# Fitting a nanobody to an ArsC/Spx/MgsR family protein

The surface this nanobody covers is mostly helical, with a few loop residues, and it mixes aromatic, aliphatic and charged side chains. It belongs to our target, an ArsC/Spx/MgsR family protein from Lactococcus garvieae.

Target sequence: MIYIYCDKSDNRFQKSVVWLQDHKLDFSIINPRSITTDLIFQALRVSENGFDDLLIPFEKMSSEKKEIYQFFCDDSMPVSTLLSVLRYTPMLMKSPMIFDDKNLMTGFDEYEIRKFLPRAYRELTRFR

Starting nanobody: QVQLQESGGGLVQSGGSLRLSCAASRNSGGLFLYGWYRQAPGNQRELVASIVGAVSRVYVDSVKGRFTISRDIAENTVYLQMNSLNPEDTAVYYCKGYNSVDGDLDAYWGKGTQVTVSS

Predicted structure:
């Protein structure tokens, strides 16, 4: 299942939706009210650089967001706690955030989004 | 509307103890209680203790070992246990919470509760 997390509909979210629809891919839209710690954990597990891949740039954070961000600077902080922080403050996450069980993309990139195509589509019709 | 209510302040002798409570109304699903700040006369409001999740606690150095922050998720309440109080702890203590509104993060404050420590 492909998930698109989005806090506000913008051009990058719209491009992502249109691209997935044009390629006949099923997806589910997740918003701040419907995001869960399990979905955040799924995005985290497929990230290359951990929470840094999920969080908005520090220079774009308000003072309130920076105060919460300090929890991510503490190496002793349990992952389960950090997932809960993001569940209650989802605006600290990048938007759009597109992921499945193998891939994560933040924002829109017309070449990166191709990694969500089914393996059969990207390979000839042989099973695997 | 989100409303925060502090209680437990008062007058106490040096070396004594107080327990502050902060309860939030159940008007919003996006609210979480962050922690406690204090403001003494003529000073800026300062962080005393914060808590996120079940166990992630931060304290200002001057209260470490004397103050303990905790929460009761079922009662939507955060507590500050203050032991070994001294006159320098005299201040108005404020509870702070956060609420998510339309992809932003809004801070909410209680009205404050006075703590006075006599020598």
């Amino acid at each position: 299942m492909i998930y698109i997390y989005c806090d506000k509909s913008d051009n990058r979210f719209q491009k992502s939706v249109v691209w997935l629809q044009d390629h006949k891919l099923d997806f589910s839209i997740i918003n701040p009210r419907s995001i869960t710690t399990d979905l955040i954990f799924q995005a985290l597990r497929v990230s290359e650089n951990g929470f840094d891949d999920l969080l908005i740039p520090f220079e774009k954070m308000s003072s309130e967001k920076k105060e919460i961000y300090q929890f991510f600077c503490d190496d002793s902080m349990p992952v389960s706690t950090l997932l809960s922080v993001l569940r209650y403050t989802p605006m600290l996450m990048k938007s759009p955030m597109i992921f499945d069980d193998k891939n994560l993309m933040t924002g829109f990139d017309e070449y990166e989004i191709r990694k969500f195509l089914p393996r059969a589509y990207r390979e000839l019709t042989r099973f695997r | 509307q989100v409303q925060l209510q502090e209680s437990g302040g008062g007058l106490v002798q040096s070396g004594g103890s107080l327990r502050l409570s902060c309860a939030a109304s159940r008007n919003s699903g996006g609210l979480f209680l962050y922690g406690w700040y204090r403001q003494a006369p003529g000073n800026q409001r300062e962080l005393v203790a914060s808590i996120v999740g079940a166990v992630s606690r931060v304290y200002v150095d001057s209260v470490k070992g004397r103050f303990t922050i905790s929460r009761d998720i079922a009662e939507n309440t955060v507590y500050l246990q203050m032991n070994s109080l001294n006159p320098e702890d005299t201040a108005v203590y404020y509870c702070k919470g956060y609420n998510s509104v339309d992809g932003d993060l809004d801070a909410y404050w209680g009205k404050g509760t006075q703590v006075t420590v006599s020598s």

Every structure and outcome here is computed, and none has been confirmed by experiment. Residues are numbered sequentially along each chain, not by an antibody scheme. All swaps are in the binder, and each mutant is compared with its parent, the best design so far.

## 1. S56→D, D102→N and L105→Y

With S56→D in CDR2 and D102→N and L105→Y in CDR3, the binder is predicted to underperform its parent. The swaps move a negative charge between loops and add an aromatic ring. Neither this mutant nor the starting design has a reliable placement on the target, so contacts cannot explain the drop.

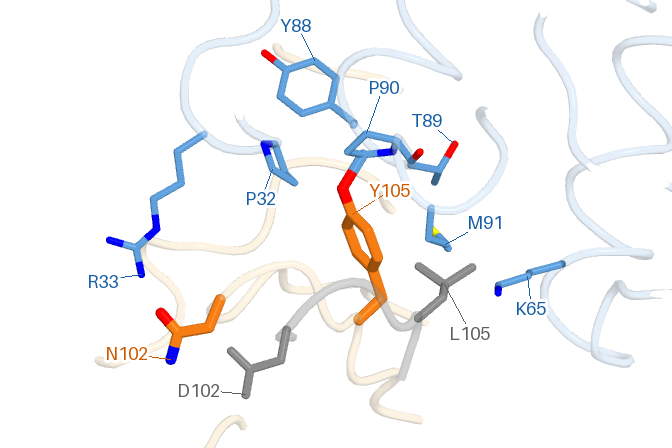
L105→Y and D102→N near target K65, Y88, T89 and M91, with old side chains gray, new ones orange and target residues blue. The close-ups each come from a single predicted structure, whose polar contacts are dashed; the discussion ignores those that don't recur across predictions.

## 2. V55→H

As for V55→H, the binder ends up with about the same predicted binding. Trading a small hydrophobic side chain in CDR2 for a polar ring leaves the docking just as uncertain, and we keep the parent.

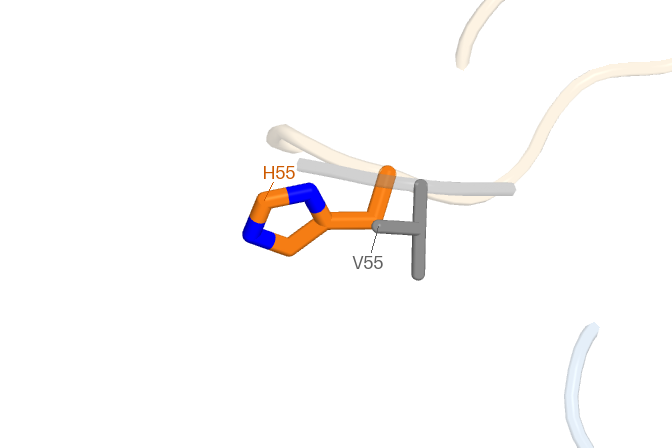
V55→H, with the old binder laid onto the new pose and no target residue close enough to draw.

## 3. V52→Y, S100→W and G103→W

If V52→Y, S100→W and G103→W go ahead, the parent is expected to be the better binder. Aromatic rings can bury a lot of surface, but adding them to CDR2 and CDR3 brings no dependable pose, and there are no contacts to interpret.

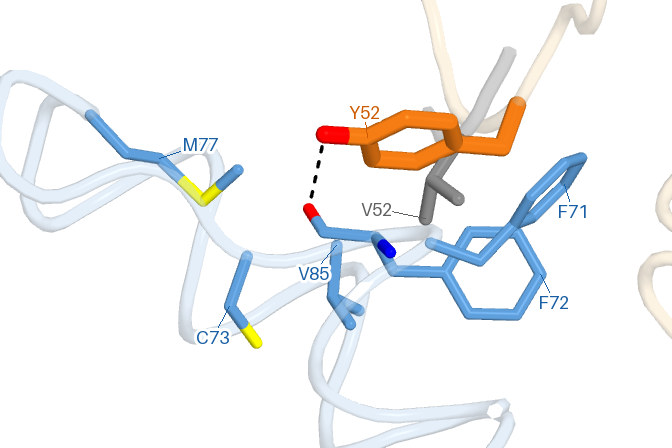
V52→Y beside target F71, F72 and V85.

## 4. A54→P

Predicted binding with A54→P improves. The nanobody now docks convincingly, with P54 in CDR2 resting against target Y88. Proline restricts the backbone and its ring sits well on aromatic faces, so it may both steady the loop and supply a contact. This mutant becomes the parent.

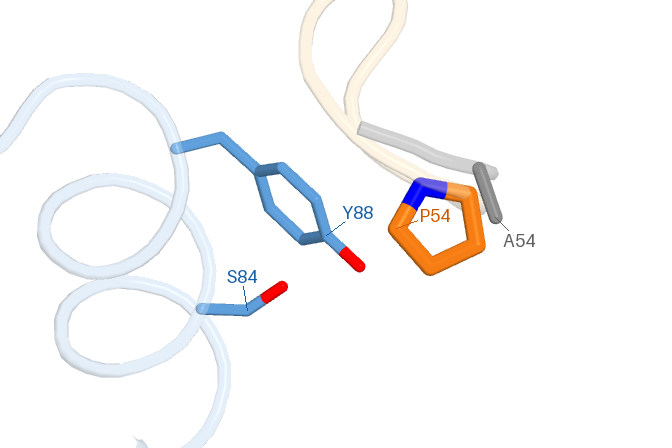
A54→P near target S84 and Y88, with the old binder laid onto the new pose.

## 5. F32→W, V52→E and P54→D

Against the parent, the combination of F32→W, V52→E and P54→D likely loses on binding, and by a wide margin. In the parent, F32 in CDR1 meets target T89, while V52 and P54 lie against target F72 and Y88. The mutant has no trustworthy pose. Carboxylates are plausibly poor partners for those rings, though the bulkier tryptophan could also contribute.

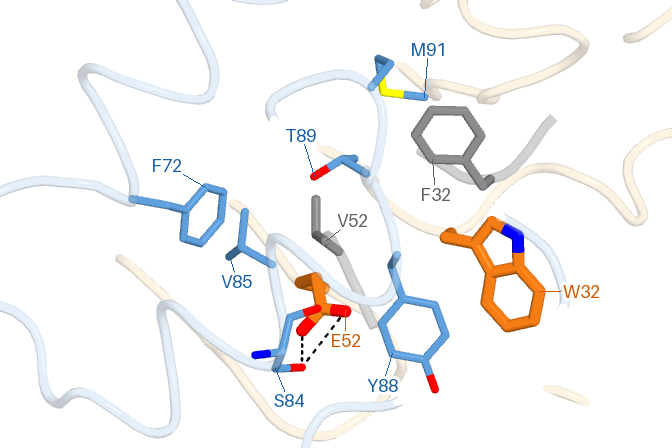
V52→E and F32→W near target F72, Y88, T89 and M91.

## 6. V52→H

With V52→H alone, the binder is predicted to fall short of the parent. Valine sits against target F72, and with histidine the docking becomes uncertain. This suggests that the spot suits a compact, nonpolar side chain better than a larger, polar one.

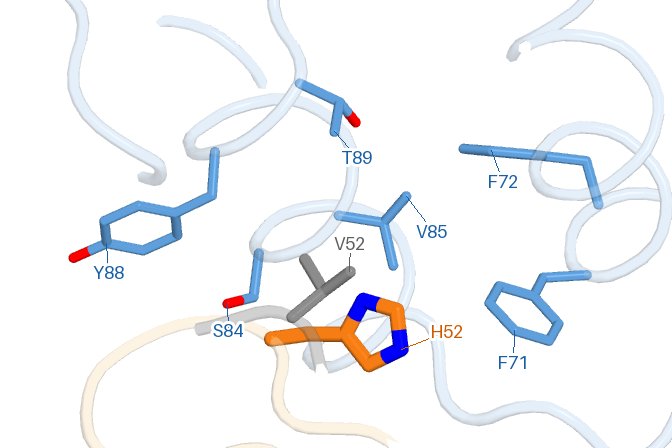
V52→H among target F71, F72, V85 and Y88.

## 7. V52→T, V58→F and G103→D

As for V52→T, V58→F and G103→D, the binder ends up with far worse predicted binding. The parent's V52 touches target F72, V58 touches target F71 and F72, and G103 only grazes target D7, K8, K65 and M91. The mutant loses its clear placement. A hydroxyl beside the rings, crowding at 58 or a charge at 103 could each be responsible.

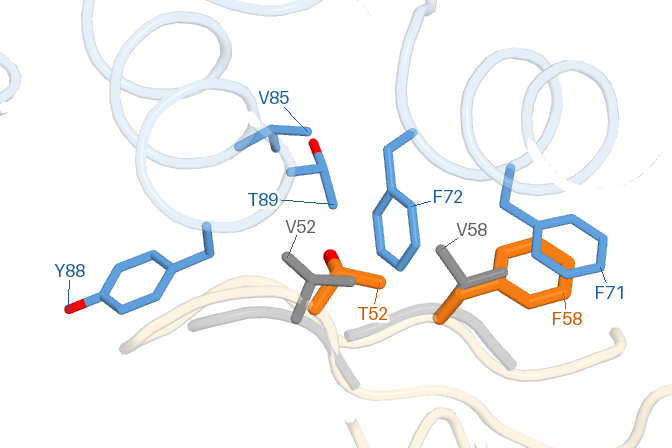
V52→T and V58→F near target F71 and F72, with the mutant laid onto the earlier design's pose.

## 8. G53→N

If G53→N goes ahead, the parent should remain the stronger binder in the model. G53 only brushes target Y88, yet asparagine leaves the pose in doubt. So light a contact explains little, but the turn next to P54 may need glycine's small size or backbone freedom.

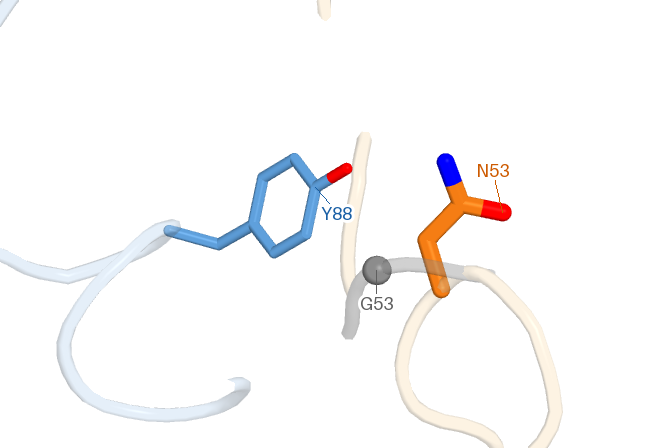
G53→N beside target Y88.

## 9. S56→I, R57→K and L105→V

Predicted binding with S56→I, R57→K and L105→V improves greatly. Where S56 lay against target F72 alone, I56 also reaches target S84, V85 and Y88. K57 skims target F72 as arginine did, and V105 keeps leucine's contacts with target E64, K65, I68 and M91. Elsewhere, binder F32 picks up target I68, and binder Y98 shifts its packing from target E64 to E67.

Isoleucine filling a largely hydrophobic patch is an appealing explanation, but no mutant tests it alone. All three swaps carry forward.

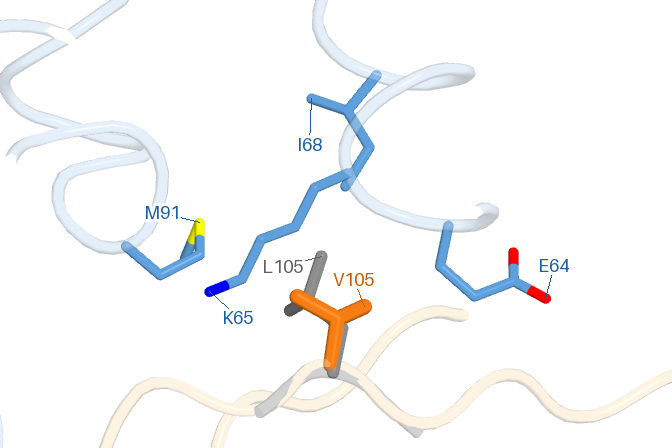
L105→V among target E64, K65, I68 and M91.

## 10. G103→S

Against the new parent, G103→S likely loses on binding. Serine keeps the backbone hydrogen bond to target K65 and presses against target D7 and K8. However, binder I56 loses target Y88, binder D102 loses target K8, and binder Y98 no longer packs against target E67. Even a small side chain here seems to disturb the wider fit.

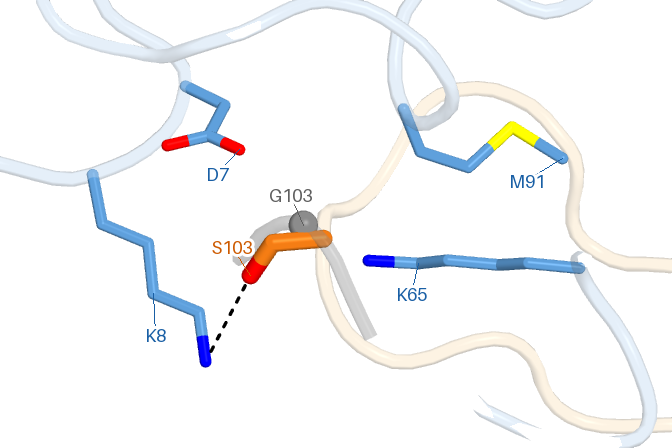
G103→S near target D7, K8, K65 and M91.

## 11. F32→N, L33→I and S50→W

With F32→N, L33→I and S50→W, the binder is predicted to do far worse than the parent. The pose shifts. Position 32 leaves target I68 and M91 for Y88, and position 33 gives up target I68 and F72 for a glancing touch on T89. Position 50 trades target F72 for E67 and I68 while keeping F71.

Binder V52 and I56 also lose target F72, and I56 loses V85. A new hydrogen bond from binder S100 to the backbone of target Y88 apparently cannot make up for so much lost hydrophobic contact.

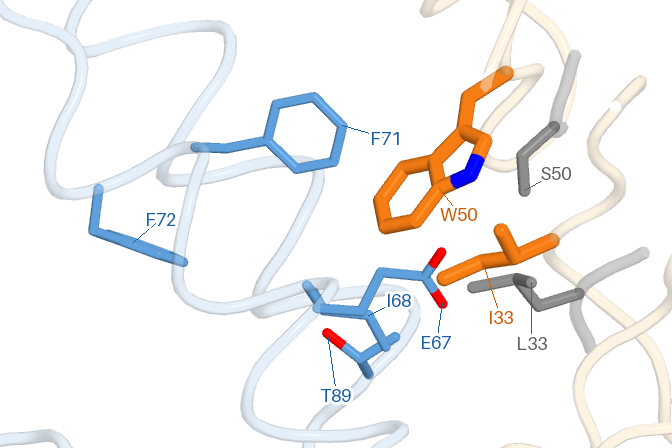
S50→W and L33→I near target E67, I68, F71, F72 and T89.

## 12. N99→D

As for N99→D, predicted binding ends up about where it was. Neither side chain at this CDR3 position makes lasting contact with the target, which probably explains why the added charge matters so little. The parent stays.

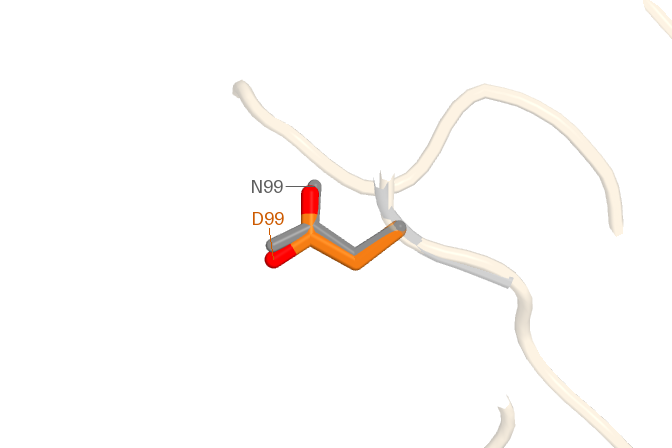
N99→D, with no target residue close enough to draw.

## 13. L33→T, Y98→K and S100→P

If L33→T, Y98→K and S100→P go ahead, the parent is expected to be much the better binder. Its L33 nestles against target I68 and F72, its Y98 lies along target E67 and I68 and hydrogen-bonds to E67, and its S100 brushes target M91. The mutant docks unreliably. Lysine might seem a match for a glutamate, but these swaps strip away nonpolar surface and may also bend CDR3, so the cause is unresolved.

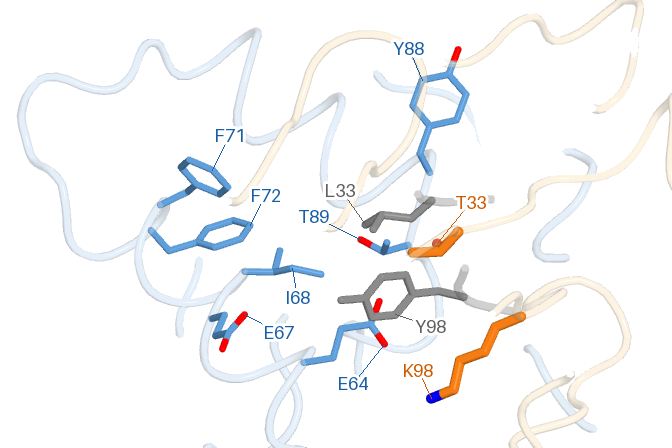
Y98→K and L33→T near target E64, E67, I68 and F72.

## 14. G29→S, V55→D and A107→S

Predicted binding with G29→S, V55→D and A107→S improves. Positions 29 and 55 have no steady partner on the target before or after. A107 in CDR3 simply lay against target E64, whereas serine offers that carboxylate a hydrogen bond. Binder Y98 regains packing with target E64 and loses it with E67, and binder framework residue Y37 loses its hydrogen bond to target E67.

The new serine bond may help, though its effect is not isolated. All three swaps join the parent.

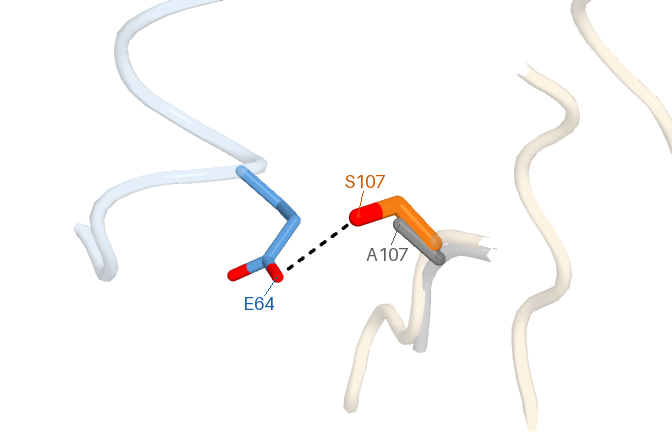
A107→S beside target E64.

## 15. F32→L, I51→L and D106→S

Against the parent, the combination of F32→L, I51→L and D106→S likely loses on binding. F32 spans target I68, T89 and M91, while leucine meets target Y88 instead. Positions 51 and 106 lose their faint contacts with target F72 and E64, respectively.

Binder L33 moves from target I68 and F72 to T89, binder S50 moves from target F72 to F71, and binder Y98 gains target F71. Losing the phenylalanine ring may loosen CDR1's seat, but the other swaps could share the blame.

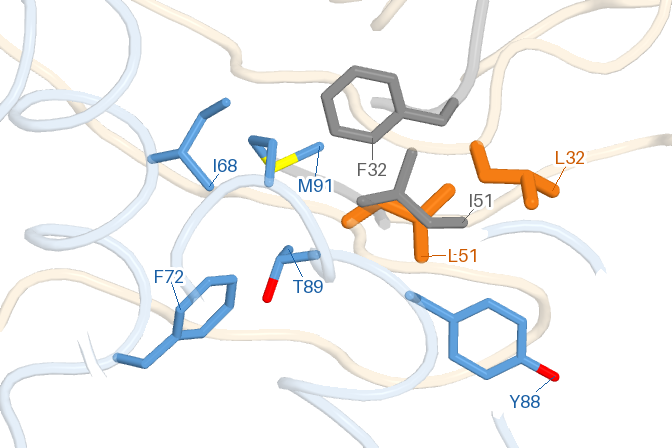
F32→L and I51→L near target I68, F72, Y88, T89 and M91.

## What this target wants

The best design is mutant 14, which carries G29→S, A54→P, V55→D, S56→I, R57→K, L105→V and A107→S. It has a confidently modelled interface and is predicted to bind far better than the start.

Final nanobody: QVQLQESGGGLVQSGGSLRLSCAASRNSSGLFLYGWYRQAPGNQRELVASIVGPDIKVYVDSVKGRFTISRDIAENTVYLQMNSLNPEDTAVYYCKGYNSVDGDVDSYWGKGTQVTVSS

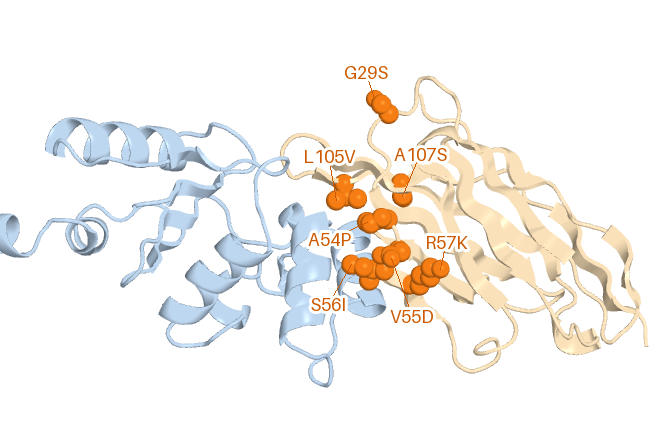
The whole final complex, with the target pale blue, the binder pale orange and side chains that differ from the start as orange spheres.

The predictions favor compact, mostly nonpolar side chains over the target's aromatic residues. Binder L47, S50, V52 and V58 cover the target's F71 and F72 pair, P54 meets target Y88, and I56 bridges target F72, S84, V85 and Y88. In CDR1, they favor aromatic F32 and aliphatic L33 around target I68.

At the charged edge, the favored design pairs binder K96 with target E67 in a salt bridge, with hydrogen bonds from binder Y98 to target E67 and from binder S107 to target E64. Binder V105 tucks against target E64, K65 and M91, while the backbone of binder G103 bonds to target K65. Binder positions 55 and 99 appear more forgiving.

The clearest things to avoid, on these predictions, are histidine at binder position 52, asparagine at 53 and serine at 103, each unfavorable on its own. Combined swaps also caution against replacing binder F32, L33 or Y98, adding bulk at 50 or 58, and placing acids against the target's aromatic rings.